The target is an NAD(P)H-dependent oxidoreductase from Gammaproteobacteria.

Target sequence: PNFFIDVHAEQQRLREHDVLVLQHPLYMYSCPALLKEWIDRVLSKGFAFGKQSELKGKLWRSVITTGGNHTAYDQRGYNRYPLNEILQPFELSAALCQMHRIEPLVL

Starting minibinder sequence: QEERERVARALAEFEEIVAELGGDPPVKVLHVPVDPDDVDELQIKELTPEELVKKYPFSEKDMKILLENARRRRRRR

This is the structural model for those sequences.
Amino acid sequence: PNFFIDVHAEQQRLREHDVLVLQHPLYMYSCPALLKEWIDRVLSKGFAFGKQSELKGKLWRSVITTGGNHTAYDQRGYNRYPLNEILQPFELSAALCQMHRIEPLVL
Amino acid sequence: QEERERVARALAEFEEIVAELGGDPPVKVLHVPVDPDDVDELQIKELTPEELVKKYPFSEKDMKILLENARRRRRRR
């Protein structure tokens, strides 16, 4: 990837913020690889969960971009499952970090 | 229409809290967007509280949670 992740700098940035908004398209029913790398490396054990939970009480919001095709993600969506079920791994991630998950948004 | 009213009420409360905090924002928002046309770049930036509530609709329930978070920041002061 063309993006270097300074994990400690990103973690300090997160400490200073109250709301995390993750905005991305839904690639393979998840997120693009670079964002996944950011999540995995920055929301690490010992900072975001485990021994320390420094993000506890902060707000988490997923914003999914679809290019305007919202009908694929409603309750009877074309993708077999509604969006809230597809996004369960992110819900669990927010819960692991003891963050409060705001209802996801489809753009 | 209801969304616009929720936003207006939230902005009014944010202004009250900003005044009490001496100008500091009532919530600090980290935005991690991925451009669908360029997924190899993270454009990590801050959003103001105004940008947050205007750009991303909140249900009434979630708006109350956001405002409670802002009030908690005031109390930490």

All structures and binding effects here come from computation, not from measurement.

Problem 1. Binder L30, on the first strand, lies against target R13, L14, H17 and L20. Binder P36 touches target P25, and binder L66 grazes target V19 and L59. Rate L30I, P36R and L66R as a modification to binding.

Solution. Very harmful, by prediction. The mutant cannot be placed reliably on the target. A charge beside nonpolar target V19 and L59 may be costly, but no mutation is tested alone.

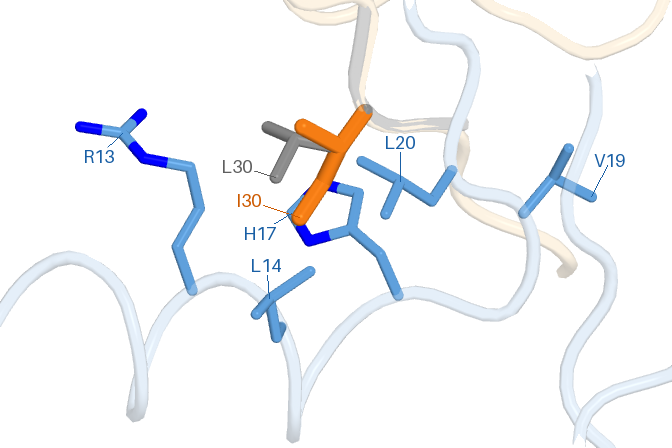
L30I near target R13, L14, H17 and L20, with the old side chain gray, the new one orange and target residues blue. In every panel, a dashed line is a polar contact in that particular model; a bond that most other predictions lack is treated as absent in the text.

Problem 2. Binder H31 hydrogen-bonds to target Q23. In the binder's loops, L42 rests on target L34, L35 and W38, and P57 on target L105; helical I65 meets target L59 and H100. Does the H31S, L42I, P57G, I65M mutant gain or lose affinity?

Solution. It loses much of its predicted affinity. M65 keeps the old partners, but S31 has no lasting contact, I42 misses target L35, and G57 misses target L105. These losses probably add up.

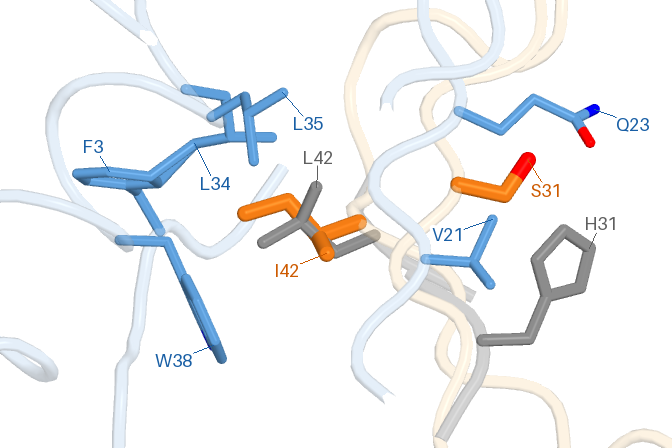
L42I and H31S with target V21, Q23, L34, L35 and W38.

Problem 3. Binder V27 brushes target D18, binder L42 covers target L34, L35 and W38, and binder R72 has no regular partner. What do V27M, L42F and R72Q do to the strength of the complex?

Solution. Nothing notable is predicted, and the starting design remains the parent. M27 leans on target D18 and F42 keeps leucine's partners, while binder V32 leaves target W38. This hydrophobic patch apparently has room for a ring.

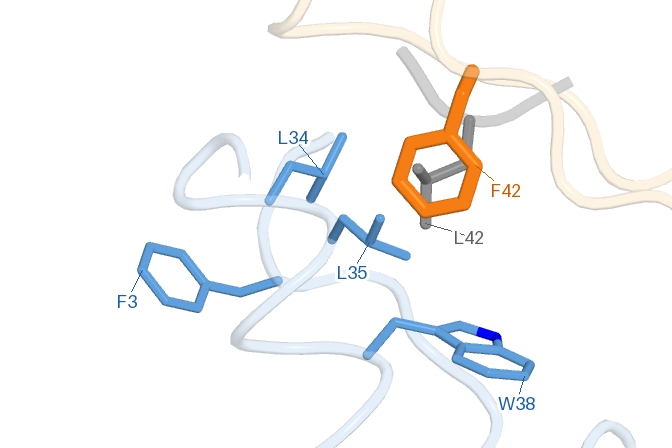
L42F beside target F3, L34, L35 and W38.

Problem 4. Binder I44, on the second strand, touches target R13 and W38, and helical L52 just reaches target V21. In a binder loop, F58 meets target I102 and S59 grazes target E103. Which direction does binding move with I44V, L52F, F58A and S59P?

Solution. Upward, by prediction, and this mutant becomes the parent. V44 gains a backbone hydrogen bond to target R13, F52 covers target V19 and V21, and P59 meets target E103, while A58 makes little contact. Better burial of the target's valines may help, though the credit cannot be divided.

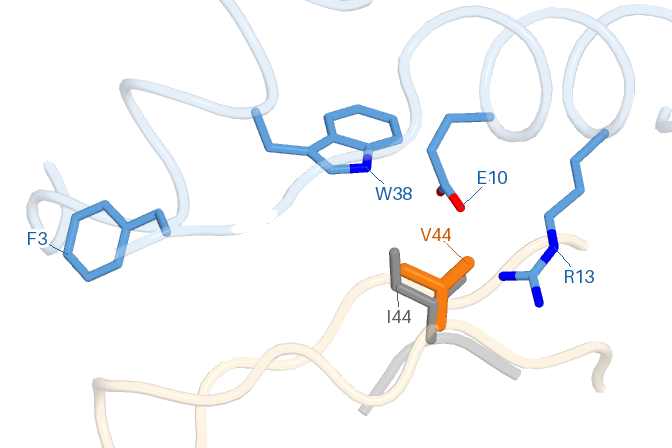
I44V among target F3, E10, R13 and W38.

Problem 5. Binder K28 and L30 pair their backbones with the target stretch from D18 to V21, and binder V29 lies on target V19. L30 also touches target R13, L14 and H17. How would you rate K28Y, V29A and L30A?

Solution. Very harmful to predicted binding. The strand slips by two residues: Y28 takes over L30's site and hydrogen-bonds to target E10, A29 meets target V21, and A30 pairs with target V21 and Q23. The alanines may be too small to fill their new sites.

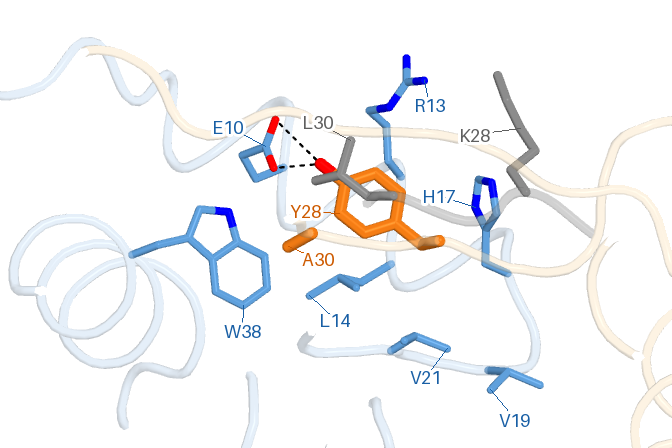
K28Y and L30A near target E10, R13, L14, H17 and V21, with the old binder laid onto the new pose.

Problem 6. Binder L30 sits against target R13, L14 and H17, binder H31 bonds to target Q23, and binder loop residue V39 touches target Y27. Is affinity gained or lost with L30Q, H31T and V39M?

Solution. A large loss is predicted. Q30 adds a hydrogen bond to the backbone of target L14 and M39 reaches target P32, but T31 gives up target Q23. That loss, or a polar amide in leucine's place, plausibly outweighs the gains.

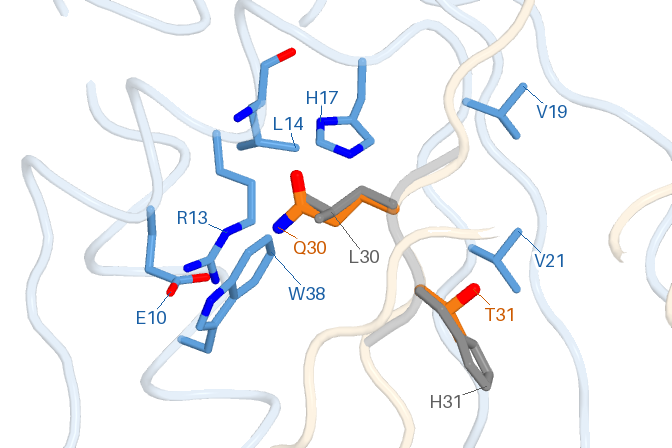
L30Q and H31T with target R13, L14, H17, V19 and V21.

Problem 7. Binder L30 and H31 lie along the target strand bearing V19, V21 and Q23. Binder K55 skims target L105, and binder L66, in the third helix, rests on target V19 and L59. What do L30F, H31L, K55Y and L66N do to the complex?

Solution. They are predicted to weaken it greatly, and no dependable arrangement emerges. Likely costs are that L31 cannot make histidine's hydrogen bond and that N66 is polar in a nonpolar site.

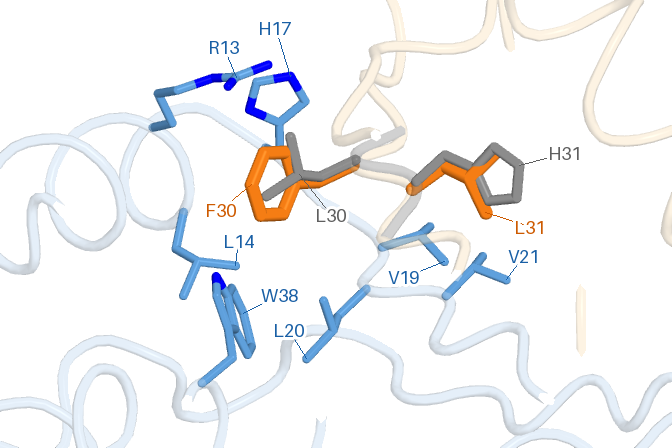
L30F and H31L near target L14, H17, V19, L20 and V21.

Problem 8. Binder H31 and Y56 hydrogen-bond to target Q23, and Y56 also covers target V63 and L105. Binder V32 pairs with the target strand and touches target L22 and W38, while binder K55 skims target L105. Which way does binding move with H31E, V32A, K55R and Y56N?

Solution. Steeply downward, as computed. E31, A32 and R55 make only glancing contact, and N56 keeps just a backbone bond to target R61. Loosening the whole network around target Q23 is the likely cause.

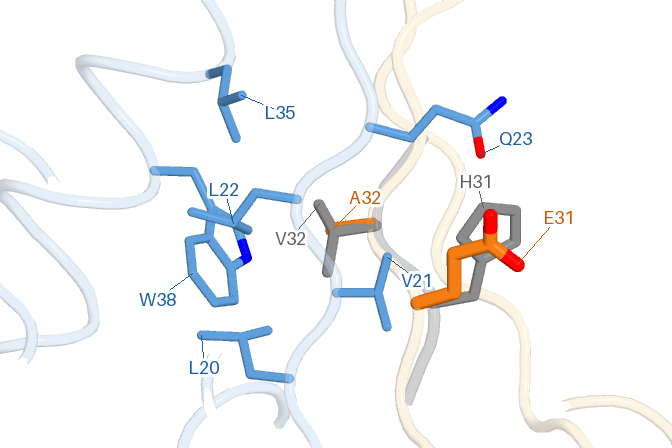
V32A and H31E with target V21, L22, Q23 and W38.

Problem 9. Binder V32 pairs with target V21 and Q23, its side chain against target L22 and W38. Binder loop residue D40 grazes target F3 and L34. Rate V32A with D40G.

Solution. Beneficial, by prediction, giving a new parent. The binder shifts: A32 meets target H24 and P32, binder P26 replaces K28 in pairing with target D18, and binder D24 forms a salt bridge with target R13. A smaller side chain and a more flexible loop may permit this fit. V32A also appeared in Problem 8, so its effect may depend on its company.

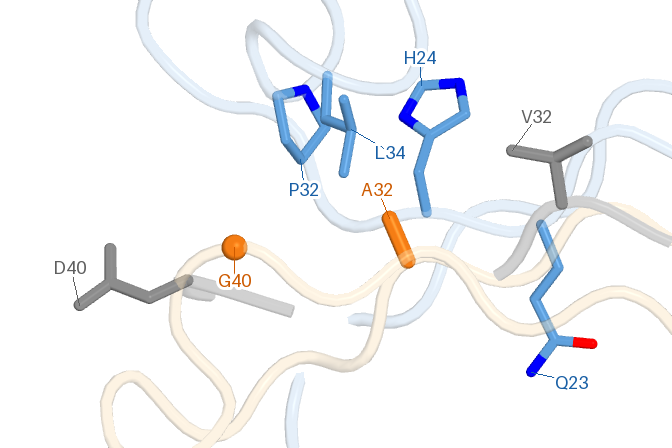
V32A and D40G near target Q23, H24, P32 and L34, with the old binder laid onto the new pose.

Problem 10. Binder L42 still covers target L34, L35 and W38. In the binder's third helix, I65 touches target H100, and L66 target D18 and V19. Does the L42F, I65L, L66P mutant gain or lose affinity?

Solution. It is expected to lose a great deal, and its position on the target is uncertain. L42F was tolerated in the earlier pose, so suspicion falls on proline, which tends to break helices.

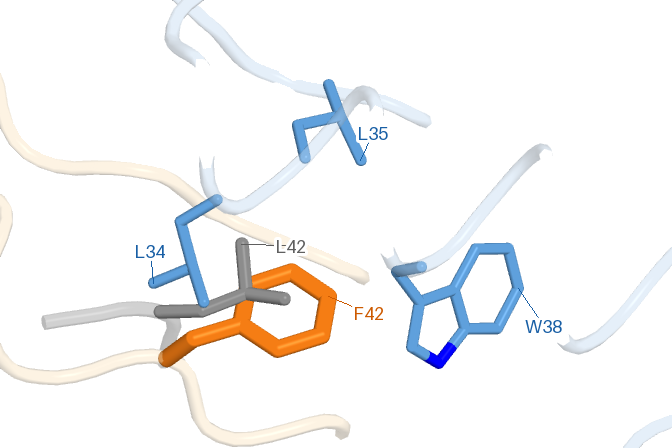
L42F against target L34, L35 and W38.

Problem 11. Binder P25 makes a backbone hydrogen bond to target H17. Binder E46 bonds to the same histidine and forms a salt bridge with target R13, while helical D62 touches target I102. What do P25L, E46K and D62P do to the complex?

Solution. They weaken it severely in the prediction, leaving no trustworthy contacts to read. K46 would put a positive charge near target R13, and P62 may distort its helix.

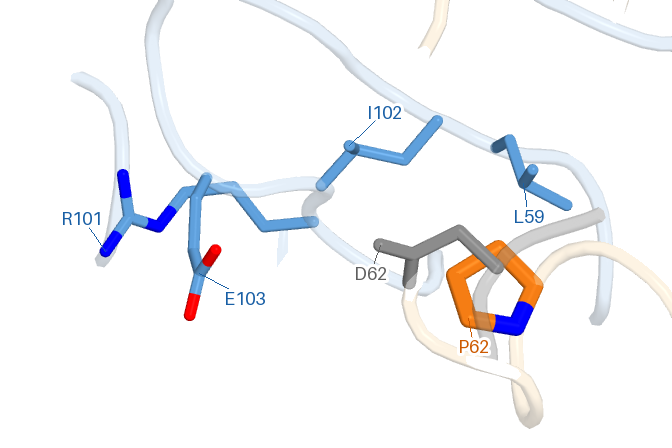
D62P near target L59, R101, I102 and E103.

Problem 12. Binder Y56 spans target V21, V63 and L105 and hydrogen-bonds to target Q23. Binder E46 holds target R13 and H17, and binder I65 meets target H100. Where does binding go with E46K, Y56L and I65L?

Solution. Far downward, by prediction, with no well-defined complex. Charge reversal at 46 and loss of the tyrosine are both plausible causes.

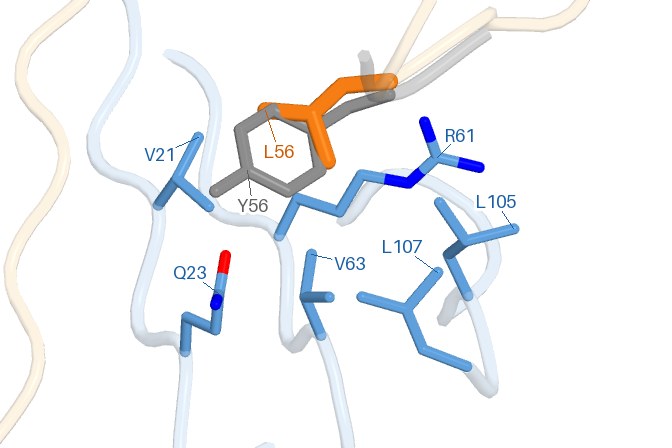
Y56L with target V21, Q23, V63 and L105.

Problem 13. Binder H31 rests on target Q23, binder Y56 hydrogen-bonds to it, and binder L66 touches target D18 and V19. Rate H31L, Y56L and L66M.

Solution. Very harmful, as modelled. L31 still meets target Q23, and M66 lies on target V19 and L59. L56 keeps tyrosine's nonpolar partners but loses Q23, suggesting that hydrophobic contact alone is insufficient here. The salt bridge from binder D24 to target R13 also disappears.

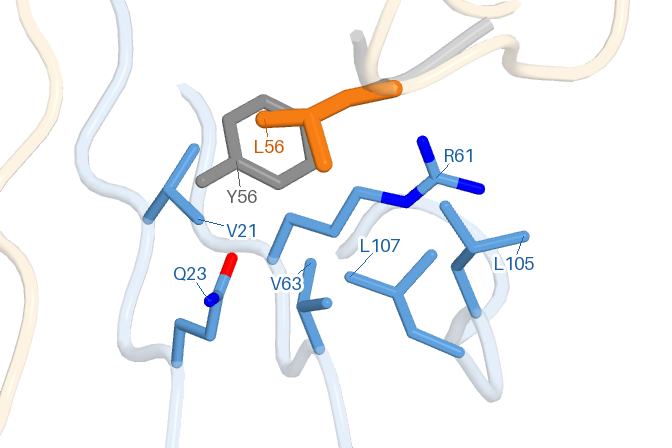
Y56L amid target V21, Q23, R61, V63 and L105.

Problem 14. Binder loop residue V34 touches target P25 and makes a backbone bond to target Y27. Binder F52 covers target V19 and V21. Is affinity gained or lost with V34F and F52L?

Solution. Predicted affinity drops sharply, and the mutant finds no convincing placement. F34 may crowd the target loop, while L52 restores a residue that originally made little contact.

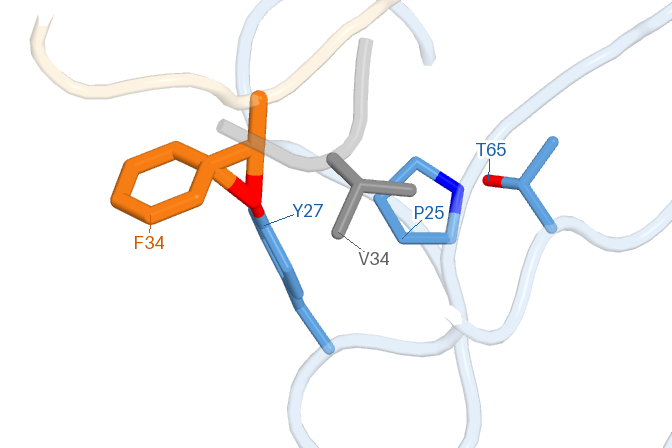
V34F beside target P25, Y27 and T65.

Problem 15. Binder V18 has no lasting target contact, and binder D24 pairs with the charge of target R13. Binder Y56 engages target Q23 and its nonpolar neighbours, and binder L66 meets target D18 and V19. What do V18A, D24P, Y56N and L66M do to the complex?

Solution. They are expected to weaken it greatly. No reliable structure shows why, but asparagine is probably too short and polar to replace the tyrosine ring.

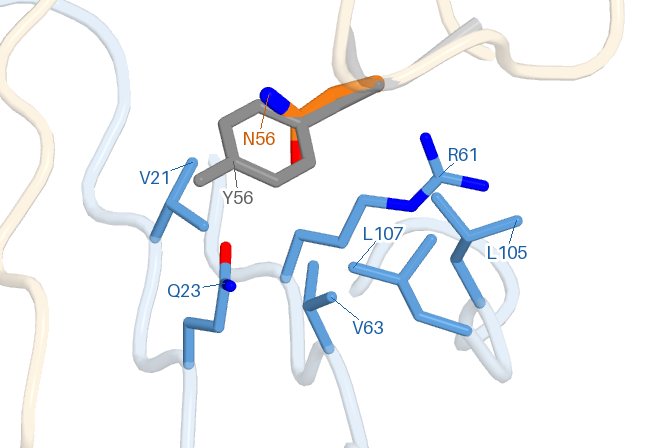
Y56N near target V21, Q23, V63 and L105.

Problem 16. Binder K55 lightly brushes target Q23 and L105, and binder R73, in the third helix, forms a salt bridge with target D18. Which direction does binding move with K55A and R73H?

Solution. Sharply downward, by prediction. A55 still skims target L105, but H73 offers target D18 only a hydrogen bond, and binder F14 loses that aspartate. A shorter, mostly neutral histidine probably suits the carboxylate less well, though K55A may contribute.

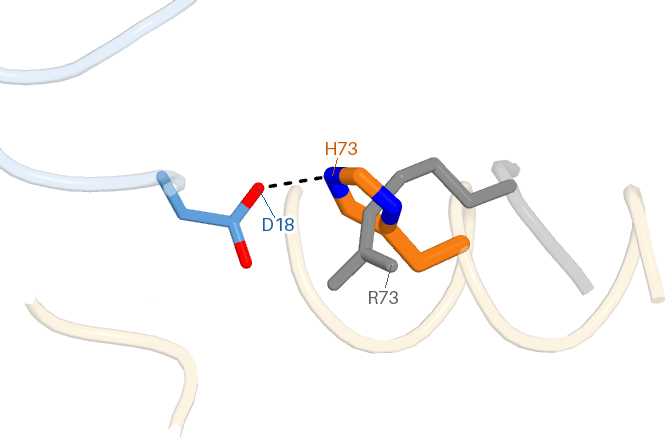
R73H beside target D18.

Problem 17. Binder Y56 lies across target V21, Q23, V63 and L105, and binder L66 against target D18 and V19. Rate Y56V with L66Y.

Solution. Very harmful to computed binding, with no settled arrangement. Valine lacks tyrosine's reach and hydroxyl, and a ring at 66 may be too bulky.

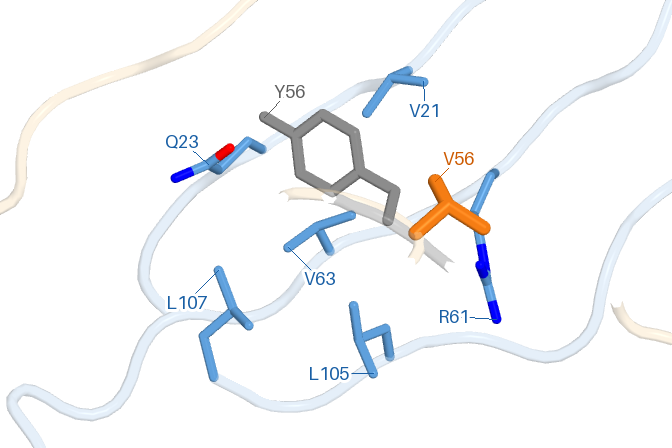
Y56V with target V21, Q23, V63 and L105.

Problem 18. Binder D24 forms a salt bridge with target R13, binder A32 touches target H24 and P32, and binder L66 meets target D18 and V19. Does the D24T, A32V, L66I mutant gain or lose affinity?

Solution. It gains predicted affinity and becomes the parent. T24 gives up the salt bridge, but V32 fits against target P25 and P32, a different site from its original one. I66 covers target V19 and L59, binder I65 regains L59, and binder N69 hydrogen-bonds to target D18. Closer nonpolar packing plausibly repays the lost charge pair.

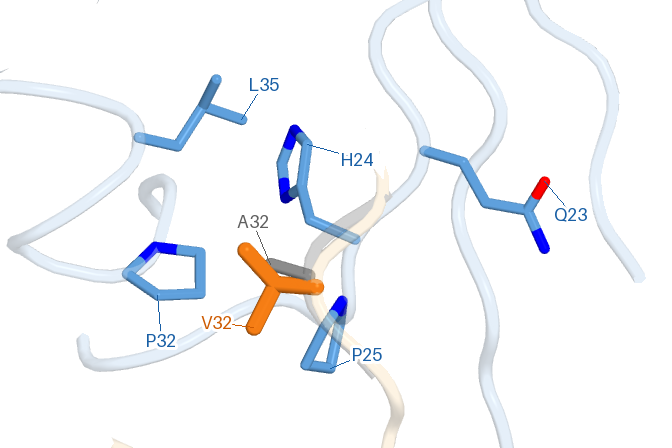
A32V among target Q23, H24, P25 and P32.

Problem 19. Binder V39 grazes target L34, while binder Y56 covers target V21 and V63 and hydrogen-bonds to target Q23. What do V39P and Y56H do to the strength of the complex?

Solution. A large weakening is predicted, and the mutant cannot be positioned with confidence. Histidine may be too small and polar for the site, though proline could also disturb its loop.

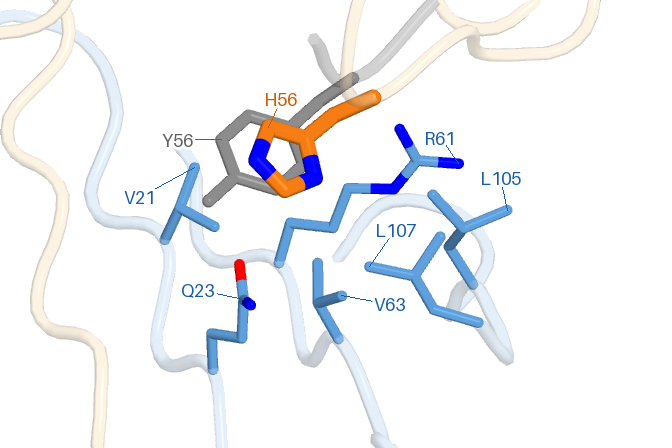
Y56H near target V21, Q23, R61 and V63.

The best design is the mutant of Problem 18, predicted to bind far better than the start. It carries D24T, D40G, I44V, L52F, F58A, S59P and L66I, with position 32 back to valine.

Final sequence: QEERERVARALAEFEEIVAELGGTPPVKVLHVPVDPDDVGELQVKELTPEEFVKKYPAPEKDMKIILENARRRRRRR

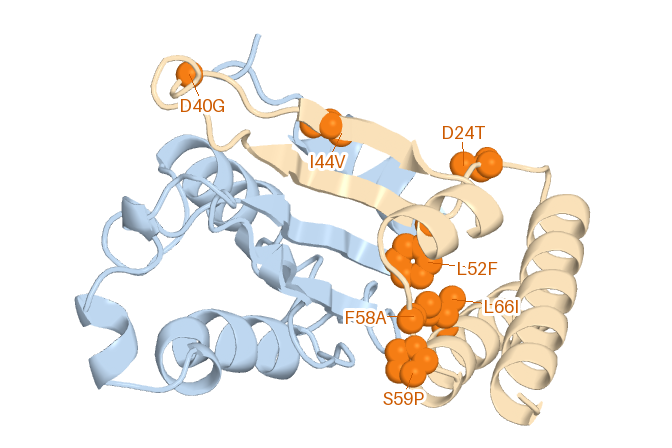
The final complex, with the target pale blue, the binder pale orange and side chains that differ from the start as orange spheres.

The predictions favor a binder whose residues 26 to 32 pair, backbone to backbone, with target D18 through Q23. In the final alignment, binder K28 offers a positive charge to target E10. Nonpolar side chains do the packing: binder L30 on target L22, L35 and W38, binder V32 on target P25 and P32, and binder L42 on target L34, L35 and W38. Binder F52, I65 and I66 together cover target V19, L59 and H100.

They also favor binder H31 and Y56 around target Q23, an acid at binder 46 for target R13 and H17, and arginine at binder 73 for target D18. They disfavor replacing H31 or Y56, reversing the charge at 46, putting proline in the third helix, and placing polar or aromatic residues at 66. Each warning is an inference, since every mutant carries several mutations.